# Antibody candidates against a bacterial transcriptional regulator

Target, the helix-turn-helix transcriptional regulator from Eggerthellaceae (possibly one domain of it): MNGDFKIGLGTAIRMRRAKANLKKEQFALMVGINRLTLRKIESGTANPQLDVLLKIANGLDVPISTLFFEGEALAREFAEKRPFA

Starting antibody Fv, with H: for the heavy chain, L: for the light chain and residues numbered sequentially along each: VH: DVQLQESGPSLVKPSQTLSLTCSVTGDSVTFRIWSWIRKFPGNRLEYMGYVSSGGSATYNPSLKSRISITRDTSKNQYYLDLNSVTTEDTATYYCANYTGRYWGQGTLVTVSA VL: DIVLTQSPATLSVTPGNSVSLSCRASQSVGYALHWYQQKSHESPRLLIKAADTLISGIPSRFSGSGSGTDFTLSINSVETEDFGMYFCQQRYNGRITFGGGTKLEIK

The two are predicted to dock like this:
């Protein structure tokens, strides 16, 4: 589901940024995006352009395919935790 | 395939500005974070600073008053300017991306009267 | 600044033997510790990122471990092409520093 994927992708990005000990403001500056845009991406409420996601992936030093794989896995996990849906 | 190449003078006089160019091929300079690093005689490495994907720069505080890192997106290049050099600035200068996957070959710059 | 102390400064080894190189940080850097190799007349080459992640194309005899302040680069069964300098680098909190290096040389 599209909403679950955006939340999963945002969570994957947040987890990797946190593991690198990069605060949102610092990371947004490093990858050249607006801090509010990063916040919305990480919370799953944005529809970012591909170039923004590529900049994020390069800043996290991972292929974008890794972020998408992790986002899908987290989204599946979130959907499975909604028992009556 | 991302490739980096340094260019600039190999000899600079004290009190002058050291200016180097890094030419980037295989990717847009706007998609990564780009660094300057130098290696002194005696194998000591020093991180000098970087320019972000958005074009803002962050510098080593020990160099802050003397250093500028800029870029030209139309030429796909980024630059180092180091003002007021002394013989202690003699080093091999490298361009590299922030994560260290891609490096130039390095260029020796000697500061000598 | 976060000081990275590498030991030993020089490590002599016979090819085929295994070695470990140490990098100690003056304060915790979490997992933000990276290892480079630099041979004579070459640029640095990234071996290990984020303490333990082997870079694609680097031989599996290289491995990294540690977190916080104490980090180790291990080379299992050293080969002749492995001799050279090894540097650790931290990128914690955006203030990047390098260790002083360990020279790996033939015994």
């Amino acid at each position: 589901m599209n909403g679950d994927f955006k939340i999963g992708l945002g969570t994957a990005i947040r987890m990797r940024r946190a593991k690198a000990n990069l605060k949102k403001e610092q990371f947004a500056l490093m990858v050249g995006i607006n801090r509010l845009t990063l916040r919305k991406i990480e919370s799953g409420t944005a529809n970012p352009q591909l170039d923004v996601l590529l900049k994020i992936a390069n800043g996290l030093d991972v292929p974008i395919s890794t972020l998408f794989f992790e986002g899908e896995a987290l989204a599946r996990e979130f959907a499975e935790k909604r028992p009556f849906a | 395939d991302v490739q980096l190449q340094e260019s600039g003078p190999s000899l600079v006089k004290p009190s002058q500005t050291l200016s180097l160019t890094c030419s980037v091929t295989g990717d847009s300079v706007t998609f990564r974070i780009w660094s300057w690093i130098r290696k002194f005689p005696g194998n000591r490495l020093e991180y000098m600073g970087y320019v972000s994907s958005g074009g803002s720069a962050t510098y080593n505080p020990s160099l802050k008053s003397r250093i500028s890192i800029t870029r030209d997106t139309s030429k796909n290049q980024y630059y180092l300017d180091l003002n007021s050099v002394t013989t202690e600035d003699t080093a091999t200068y490298y361009c590299a991306n922030y994560t260290g996957r891609y490096w130039g070959q390095g260029t020796l710059v000697t500061v000598s009267a | 600044d976060i000081v990275l102390t590498q030991s030993p400064a020089t490590l002599s080894v016979t090819p085929g033997n295994s070695v470990s190189l140490s990098c100690r940080a003056s304060q915790s850097v979490g997992y933000a510790l990276h290892w480079y190799q630099q041979k004579s007349h070459e640029s640095p080459r990234l071996l290990i990122k984020a303490a333990d992640t082997l870079i694609s194309g680097i031989p599996s005899r290289f491995s990294g471990s540690g977190s916080g302040t104490d980090f180790t680069l291990s080379i299992n069964s050293v080969e002749t092409e492995d001799f050279g300098m090894y540097f650790c680098q931290q990128r914690y909190n955006g203030r990047i520093t390098f260790g002083g290096g360990t020279k790996l040389e033939i015994k």

All structures and binding outcomes reported here were computed by a structure prediction model; no assay measured any of them.

## Heavy-chain CDR1 and CDR3, facing Met30 and Lys55

The first candidate carried H:Phe31Asn + H:Tyr98Phe. In the starting design, H:Phe31 in CDR1 packed against target Asp51 and Lys55, and its backbone hydrogen-bonded to target Asn58. H:Tyr98 in CDR3 packed against target Met30. Owing to the two mutations, the complex was predicted to weaken greatly, and the starting design remained the baseline. The model did not settle on a placement for either new side chain, and the pair alone could not show which mutation mattered.

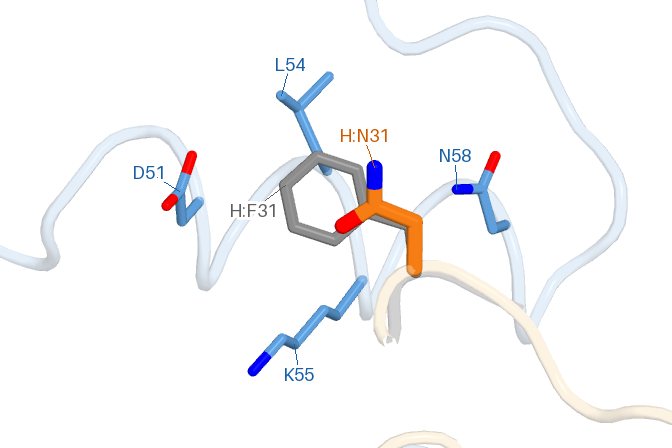
Close-up of H:Phe31Asn laid onto the earlier design's pose, near target Asp51, Leu54, Lys55 and Asn58, with the old side chain gray, the new one orange and the target's residues blue. Dashes in these pictures mark polar contacts in a single prediction; the text counts only contacts that most of the models share.

The next candidate tested H:Phe31Asn alone, again replacing the aromatic ring that lay against target Asp51 and Lys55. The predicted affinity diminished severely versus the baseline, which was kept. No reliable new contacts were available. Asparagine is smaller and polar, so lost aromatic packing was a plausible cause.

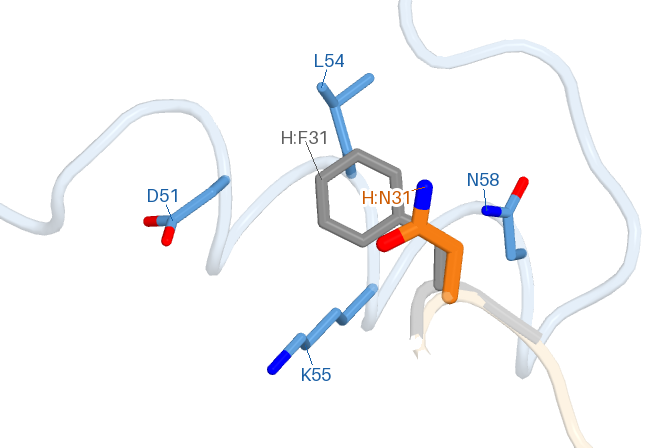
Close-up of H:Phe31Asn, with target Asp51, Leu54, Lys55 and Asn58.

H:Tyr98Phe was then tested alone. This mutation removed only a hydroxyl from the ring that packed against target Met30. The affinity conferred by H:Tyr98Phe was predicted to trail that of the baseline by a wide margin, and tyrosine was retained. Phenylalanine could in principle pack on methionine just as well, so the recorded contacts did not explain the size of the loss.

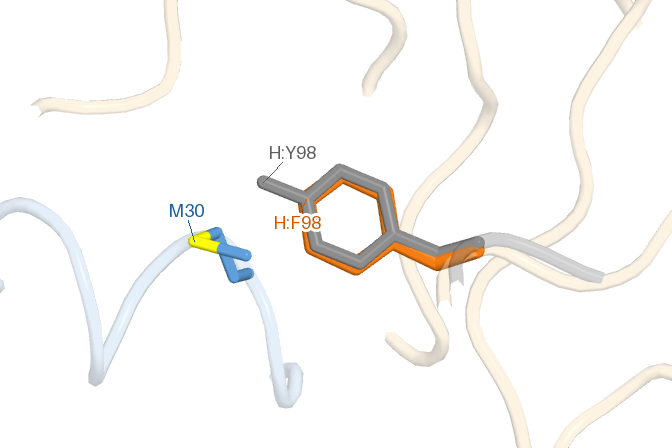
Close-up of H:Tyr98Phe laid onto the earlier design's pose, with target Met30.

## Heavy-chain CDR2, along Leu29 to Val31

H:Ser53Gly altered a CDR2 residue that was paired backbone to backbone with target Met30 and packed against target Val31. With the starting design still the baseline, this mutation was predicted to lower affinity for the target, and it was not carried forward. The new interface was not resolved with confidence. Glycine has no side chain to rest on the valine, which may account for the loss.

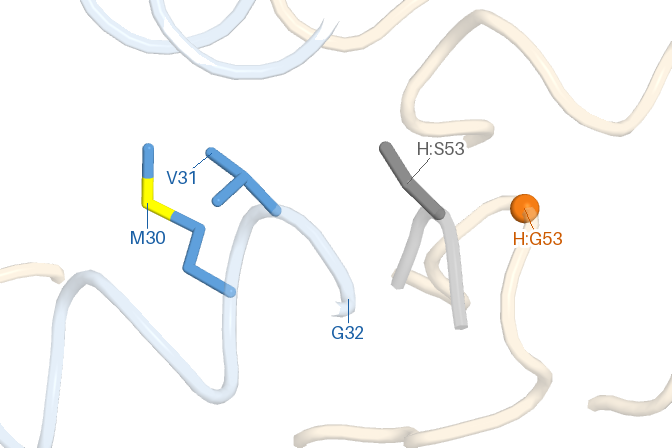
Close-up of H:Ser53Gly, with target Met30, Val31 and Gly32.

H:Ser52Arg changed the neighboring residue. The side chain of H:Ser52 hydrogen-bonded to the backbone of target Leu29, and the residue also packed against target Met30. Owing to H:Ser52Arg, the complex was predicted to weaken greatly, so serine stayed. The arginine had no dependable modelled position. A long, charged side chain probably suited this place, beside a nonpolar methionine, less well than a small hydroxyl.

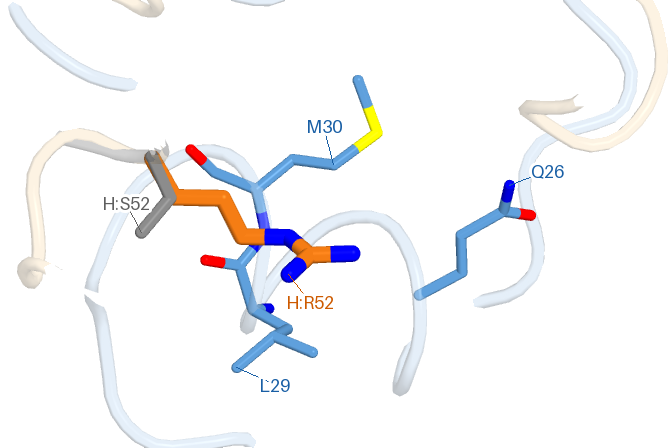
Close-up of H:Ser52Arg laid onto the earlier design's pose, with target Gln26, Leu29 and Met30.

The following candidate combined H:Ser53Ile + H:Gly54Leu. H:Ser53 made the contacts with target Met30 and Val31 described above, while H:Gly54 only grazed target Val31 and Gly32. Predicted affinity diminished severely versus the baseline, which was unchanged. The model left both new side chains without a trustworthy placement. Two bulky residues in a row may have crowded the loop, but the candidate did not separate their effects.

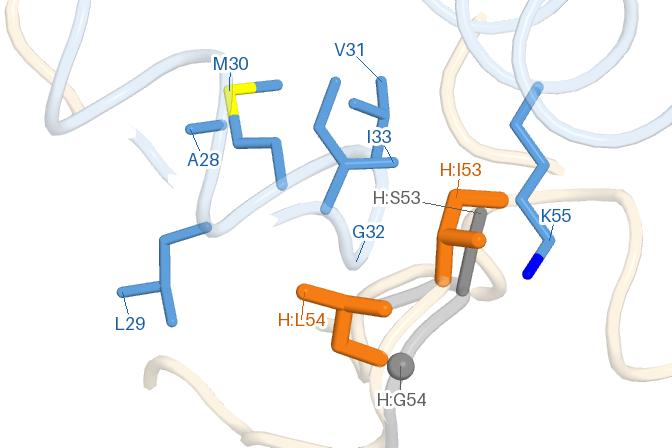
Close-up of H:Ser53Ile + H:Gly54Leu laid onto the earlier design's pose, with target Met30, Val31, Gly32 and Lys55 among the residues drawn.

## Heavy-chain CDR1 with its neighboring loops

H:Thr30Arg + H:Tyr50Ser paired a CDR1 mutation with one in CDR2. H:Thr30 came only marginally near target Lys55, whereas H:Tyr50 packed against target Met30. The affinity conferred by this pair was predicted to trail that of the baseline by a wide margin, and neither mutation was kept. No new contacts could be read with confidence. Serine cannot replace the tyrosine ring against methionine, a possible contributor, though the arginine was not tested separately.

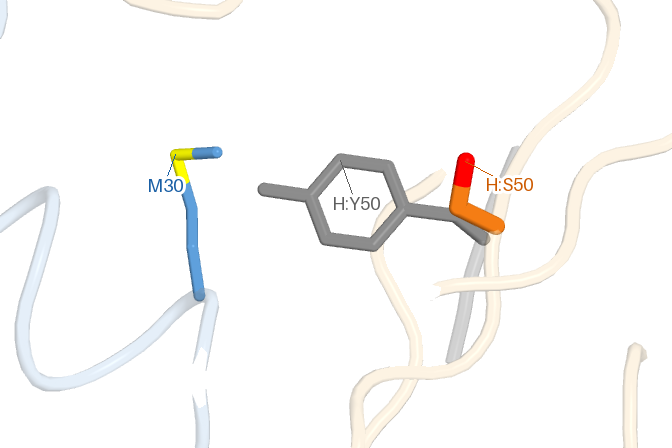
Close-up of H:Tyr50Ser, with target Met30.

H:Phe31His + H:Thr99Ile returned to CDR1 and added a CDR3 mutation. H:Phe31 still packed against target Asp51 and Lys55, with its backbone bonded to target Asn58; H:Thr99 hydrogen-bonded to and packed against target Asp61. With the starting design as the baseline, the pair was predicted to lower affinity for the target sharply, and it was dropped. The modelled pose was too uncertain to compare contacts. Isoleucine's side chain cannot hydrogen-bond to the aspartate, which may have contributed, but the two effects remained entangled.

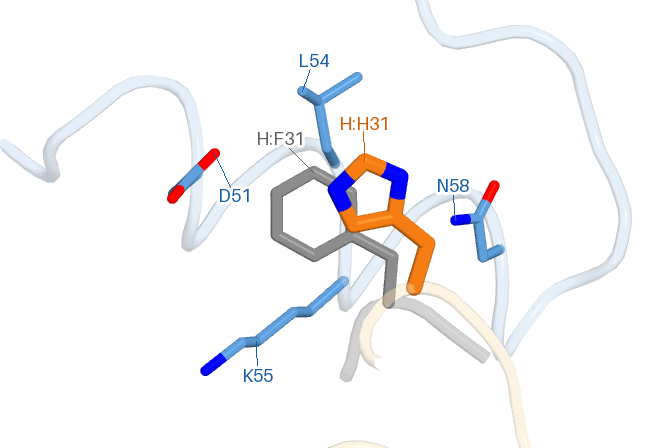
Close-up of H:Phe31His, with target Asp51, Leu54, Lys55 and Asn58.

## Both chains, from Asn21 to Lys55

H:Ser53Val + L:Tyr92Phe changed heavy-chain CDR2 and light-chain CDR3 together. H:Ser53 paired with the backbone of target Met30 and packed against target Val31; L:Tyr92 packed against target Asn21. With both mutations in place, the complex was predicted to stay about as strong as before, and the starting design remained the baseline. H:Val53 kept the backbone pairing and the valine contact and added packing on target Lys55, while L:Phe92 still packed on Asn21. L:Ala50 also came to rest on target Lys19. The extra nonpolar contact seemingly brought no net gain.

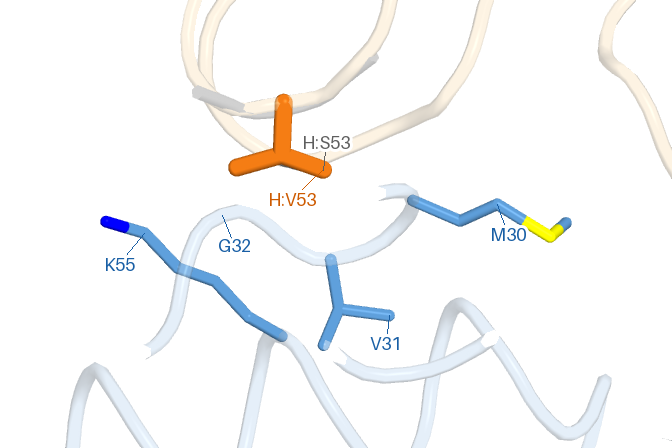
Close-up of H:Ser53Val, with target Met30, Val31, Gly32 and Lys55.

The next candidate joined H:Phe31Asn + H:Ser53Ile + H:Tyr98Phe + L:Tyr92Lys. The old residues covered target Asp51 and Lys55 (H:Phe31), Val31 (H:Ser53), Met30 (H:Tyr98) and Asn21 (L:Tyr92), with backbone bonds from H:31 to Asn58 and from H:53 to Met30. Predicted affinity improved over the starting design, and all four mutations became the new baseline. H:Asn31 kept its backbone bond, H:Ile53 packed on both Val31 and Lys55, and H:Phe98 and L:Lys92 held their predecessors' contacts. H:Tyr50 gained a hydrogen bond to target Gln26, and the backbones of L:Val29 and L:Asn93 gained bonds to Asn21. In exchange, H:Arg32 lost its packing on Asn58, and L:Lys49 lost its links to target Asp61. Isoleucine's cover over Lys55 may have offset the lost phenylalanine, but no single mutation could be credited.

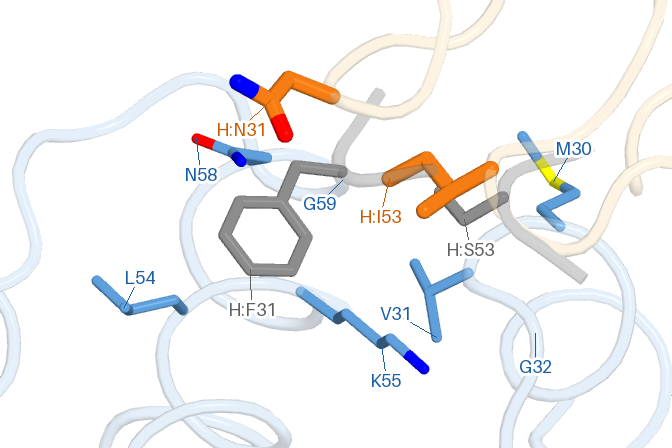
Close-up of H:Ser53Ile + H:Phe31Asn, with target Met30, Val31, Lys55 and Asn58 among the residues drawn.

From this baseline, H:Tyr50Phe + L:Asn93His was tested. H:Tyr50 hydrogen-bonded to target Gln26 and packed on Met30. L:Asn93 paired with the backbone of target Asn21, used its side chain to bond to the backbone of target Lys23, and packed on Lys23 and Gln26. The affinity conferred by the pair was predicted to trail that of the baseline by a wide margin, so both residues reverted. The new contacts were not resolved. Phenylalanine lacks the hydroxyl needed to bond Gln26, one likely cost, but the histidine may have mattered too.

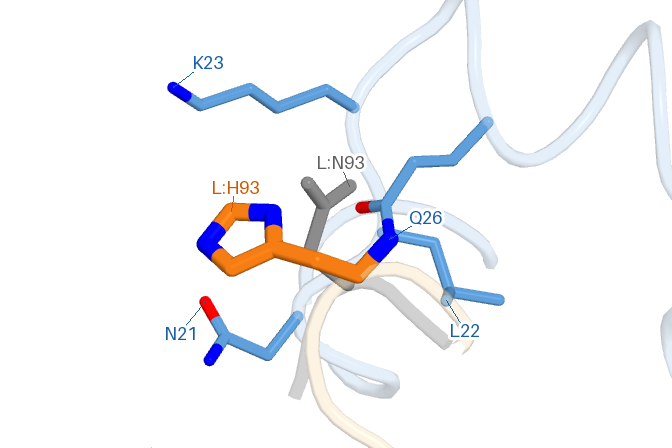
Close-up of L:Asn93His, with target Asn21, Leu22, Lys23 and Gln26.

## Light-chain CDR3 and the Asp61 side

L:Ile96Val trimmed a CDR3 side chain that had no lasting contact with the target. With the four-mutation design as the baseline, this mutation was predicted to raise affinity for the target, and it was carried forward. L:Val96 made no lasting target contact either, so the interface did not explain the gain.

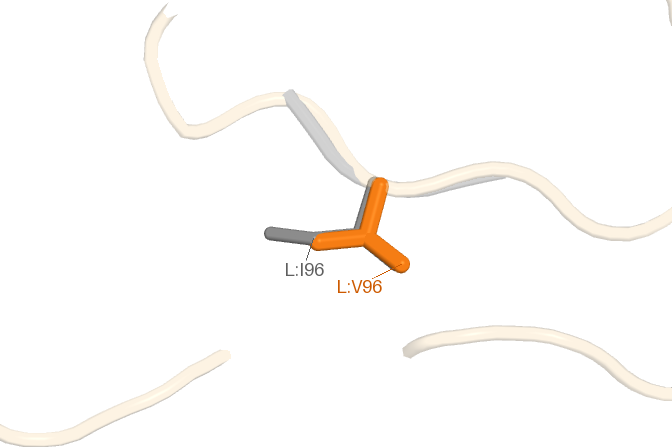
Close-up of L:Ile96Val, where no target residue lies close enough to be drawn.

H:Ile33Met + H:Thr99Tyr + H:Arg101Leu + L:Asn93Tyr followed. H:Ile33 packed on target Met30; H:Thr99 hydrogen-bonded to target Asp61, and H:Arg101 formed a salt bridge with it. L:Asn93 bonded to target Asn21 and Lys23. Owing to these four mutations, the complex was predicted to weaken greatly, and none was kept. H:Met33 and H:Tyr99 reached target Gly59, and the tyrosine also touched Leu60 and Asp61, but H:Leu101 merely skirted Asp61. L:Tyr93 kept the pairing with Asn21 but lost the side-chain bond to the Lys23 backbone. Losing the arginine's charge pairing was a plausible cause that the added packing did not repay.

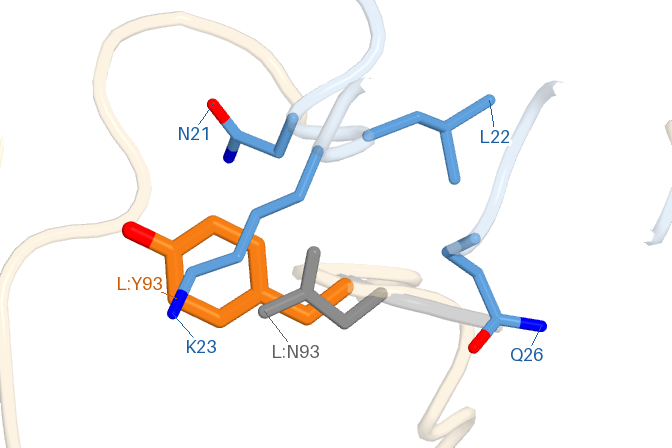
Close-up of L:Asn93Tyr, with target Asn21, Leu22, Lys23 and Gln26.

## The edge of heavy-chain CDR2 and the light-chain loops

H:Ser56Glu altered a CDR2 residue with only a glancing approach to target Leu29. Predicted affinity was retained from the baseline, which therefore stayed as it was. H:Glu56 sat equally lightly near Leu29, and H:Ile53 lost its packing on target Asn58. At so peripheral a position, the added negative charge probably found little to interact with.

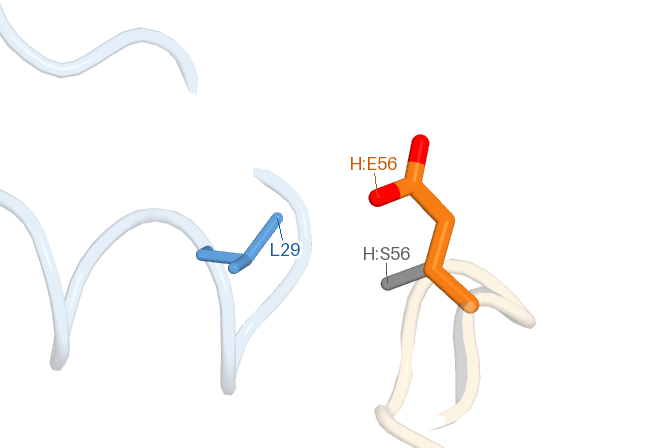
Close-up of H:Ser56Glu, with target Leu29.

L:Tyr31Trp + L:Ala32Ser changed two adjacent CDR1 residues. In the current baseline, L:Tyr31 held no lasting target contact, while L:Ala32 packed on target Ala20. The affinity conferred by the pair was predicted to exceed that of the baseline, and both mutations were carried forward. L:Trp31 packed on target Lys19, joined there by L:Ala50, and the side chain of L:Ser32 hydrogen-bonded to the backbone of Ala20. The larger aromatic surface and the new hydroxyl both plausibly helped, but their shares were not separated.

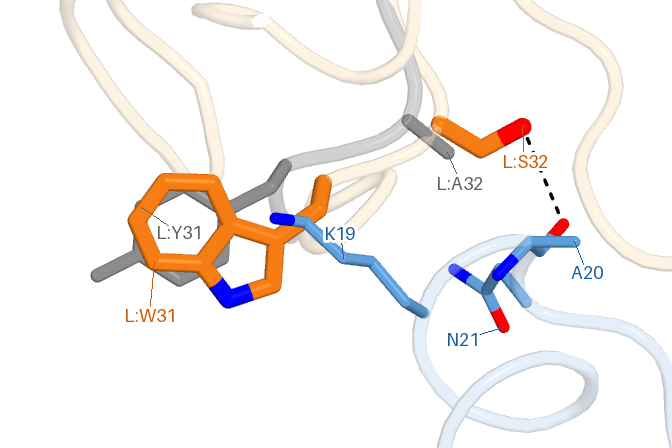
Close-up of L:Ala32Ser + L:Tyr31Trp, with target Lys19, Ala20 and Asn21.

H:Ser56Thr + L:Gly30Arg + L:Asp52Asn + L:Arg91Gly altered four peripheral positions. Their original residues lay only loosely near target Leu29, Asn21, Lys19, and the Ala20 to Leu22 stretch, respectively. With the design carrying L:Trp31 and L:Ser32 as the baseline, the group was predicted to lower affinity for the target sharply, and it was rejected. H:Thr56 and L:Asn52 lost even their loose contacts, L:Arg30 approached Ala18 and Asn21, and L:Gly91 stayed near its former neighbors. Removing the negative charge of L:Asp52 near Lys19 may have contributed, although the group hid each member's share.

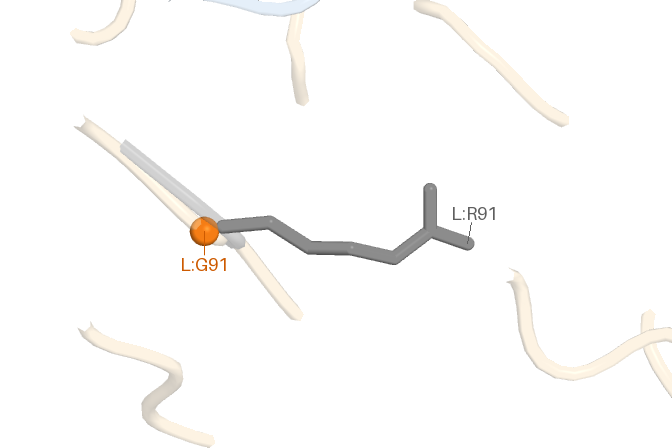
Close-up of L:Arg91Gly, where no target residue lies close enough to be drawn.

## The complete interface

The best design overall was the last baseline, with H:Phe31Asn, H:Ser53Ile, H:Tyr98Phe, L:Tyr31Trp, L:Ala32Ser, L:Tyr92Lys and L:Ile96Val. It was predicted to bind far more strongly than the starting design. In its confident modelled interface, H:Arg32 and H:Arg101 both formed salt bridges with target Asp61.

Final design, VH then VL: VH: DVQLQESGPSLVKPSQTLSLTCSVTGDSVTNRIWSWIRKFPGNRLEYMGYVSIGGSATYNPSLKSRISITRDTSKNQYYLDLNSVTTEDTATYYCANFTGRYWGQGTLVTVSA VL: DIVLTQSPATLSVTPGNSVSLSCRASQSVGWSLHWYQQKSHESPRLLIKAADTLISGIPSRFSGSGSGTDFTLSINSVETEDFGMYFCQQRKNGRVTFGGGTKLEIK

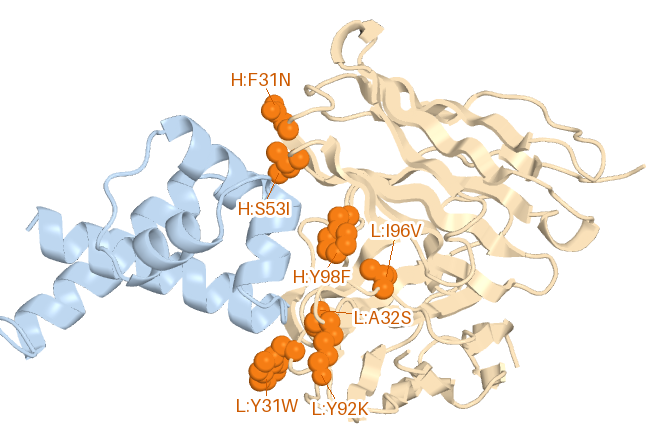
The whole final complex, with the target pale blue, the binder pale orange and the side chains that differ from the start shown as orange spheres.

## What this target wants from a binder

The predictions favored a nonpolar patch over target Met30, built from H:Ile33, H:Tyr50 and an aromatic residue at H:98. Tyrosine at H:50 also reached Gln26; serine and phenylalanine there appeared only in losing pairs. H:52 favored a small serine, as arginine alone was strongly disfavored.

At H:53, a branched aliphatic side chain could cover Val31 and Lys55 while the backbone held Met30. Valine was neutral and isoleucine appeared in a winning group, but glycine lost affinity, and isoleucine beside H:Leu54 failed. Keeping H:Gly54 was the safer choice.

H:31 and H:98 depended on context: H:Asn31 and H:Phe98 failed alone and together, yet were accepted alongside H:Ile53 and L:Lys92.

Target Asp61 favored positive charge from H:Arg32 and H:Arg101 and a hydrogen-bonding H:Thr99, although replacements at H:99 and H:101 were tested only in combinations.

On the light chain, the predictions favored tryptophan at L:31 over Lys19, serine at L:32 for the Ala20 backbone, and asparagine at L:93 for Asn21 and Lys23. L:92 accepted lysine or phenylalanine within groups. L:Val96 helped without touching the target, a reminder that contacts do not explain everything.

The predictions advised against bulk or charge at H:52, loss of the side chain at H:53, and wholesale changes at the light-chain rim.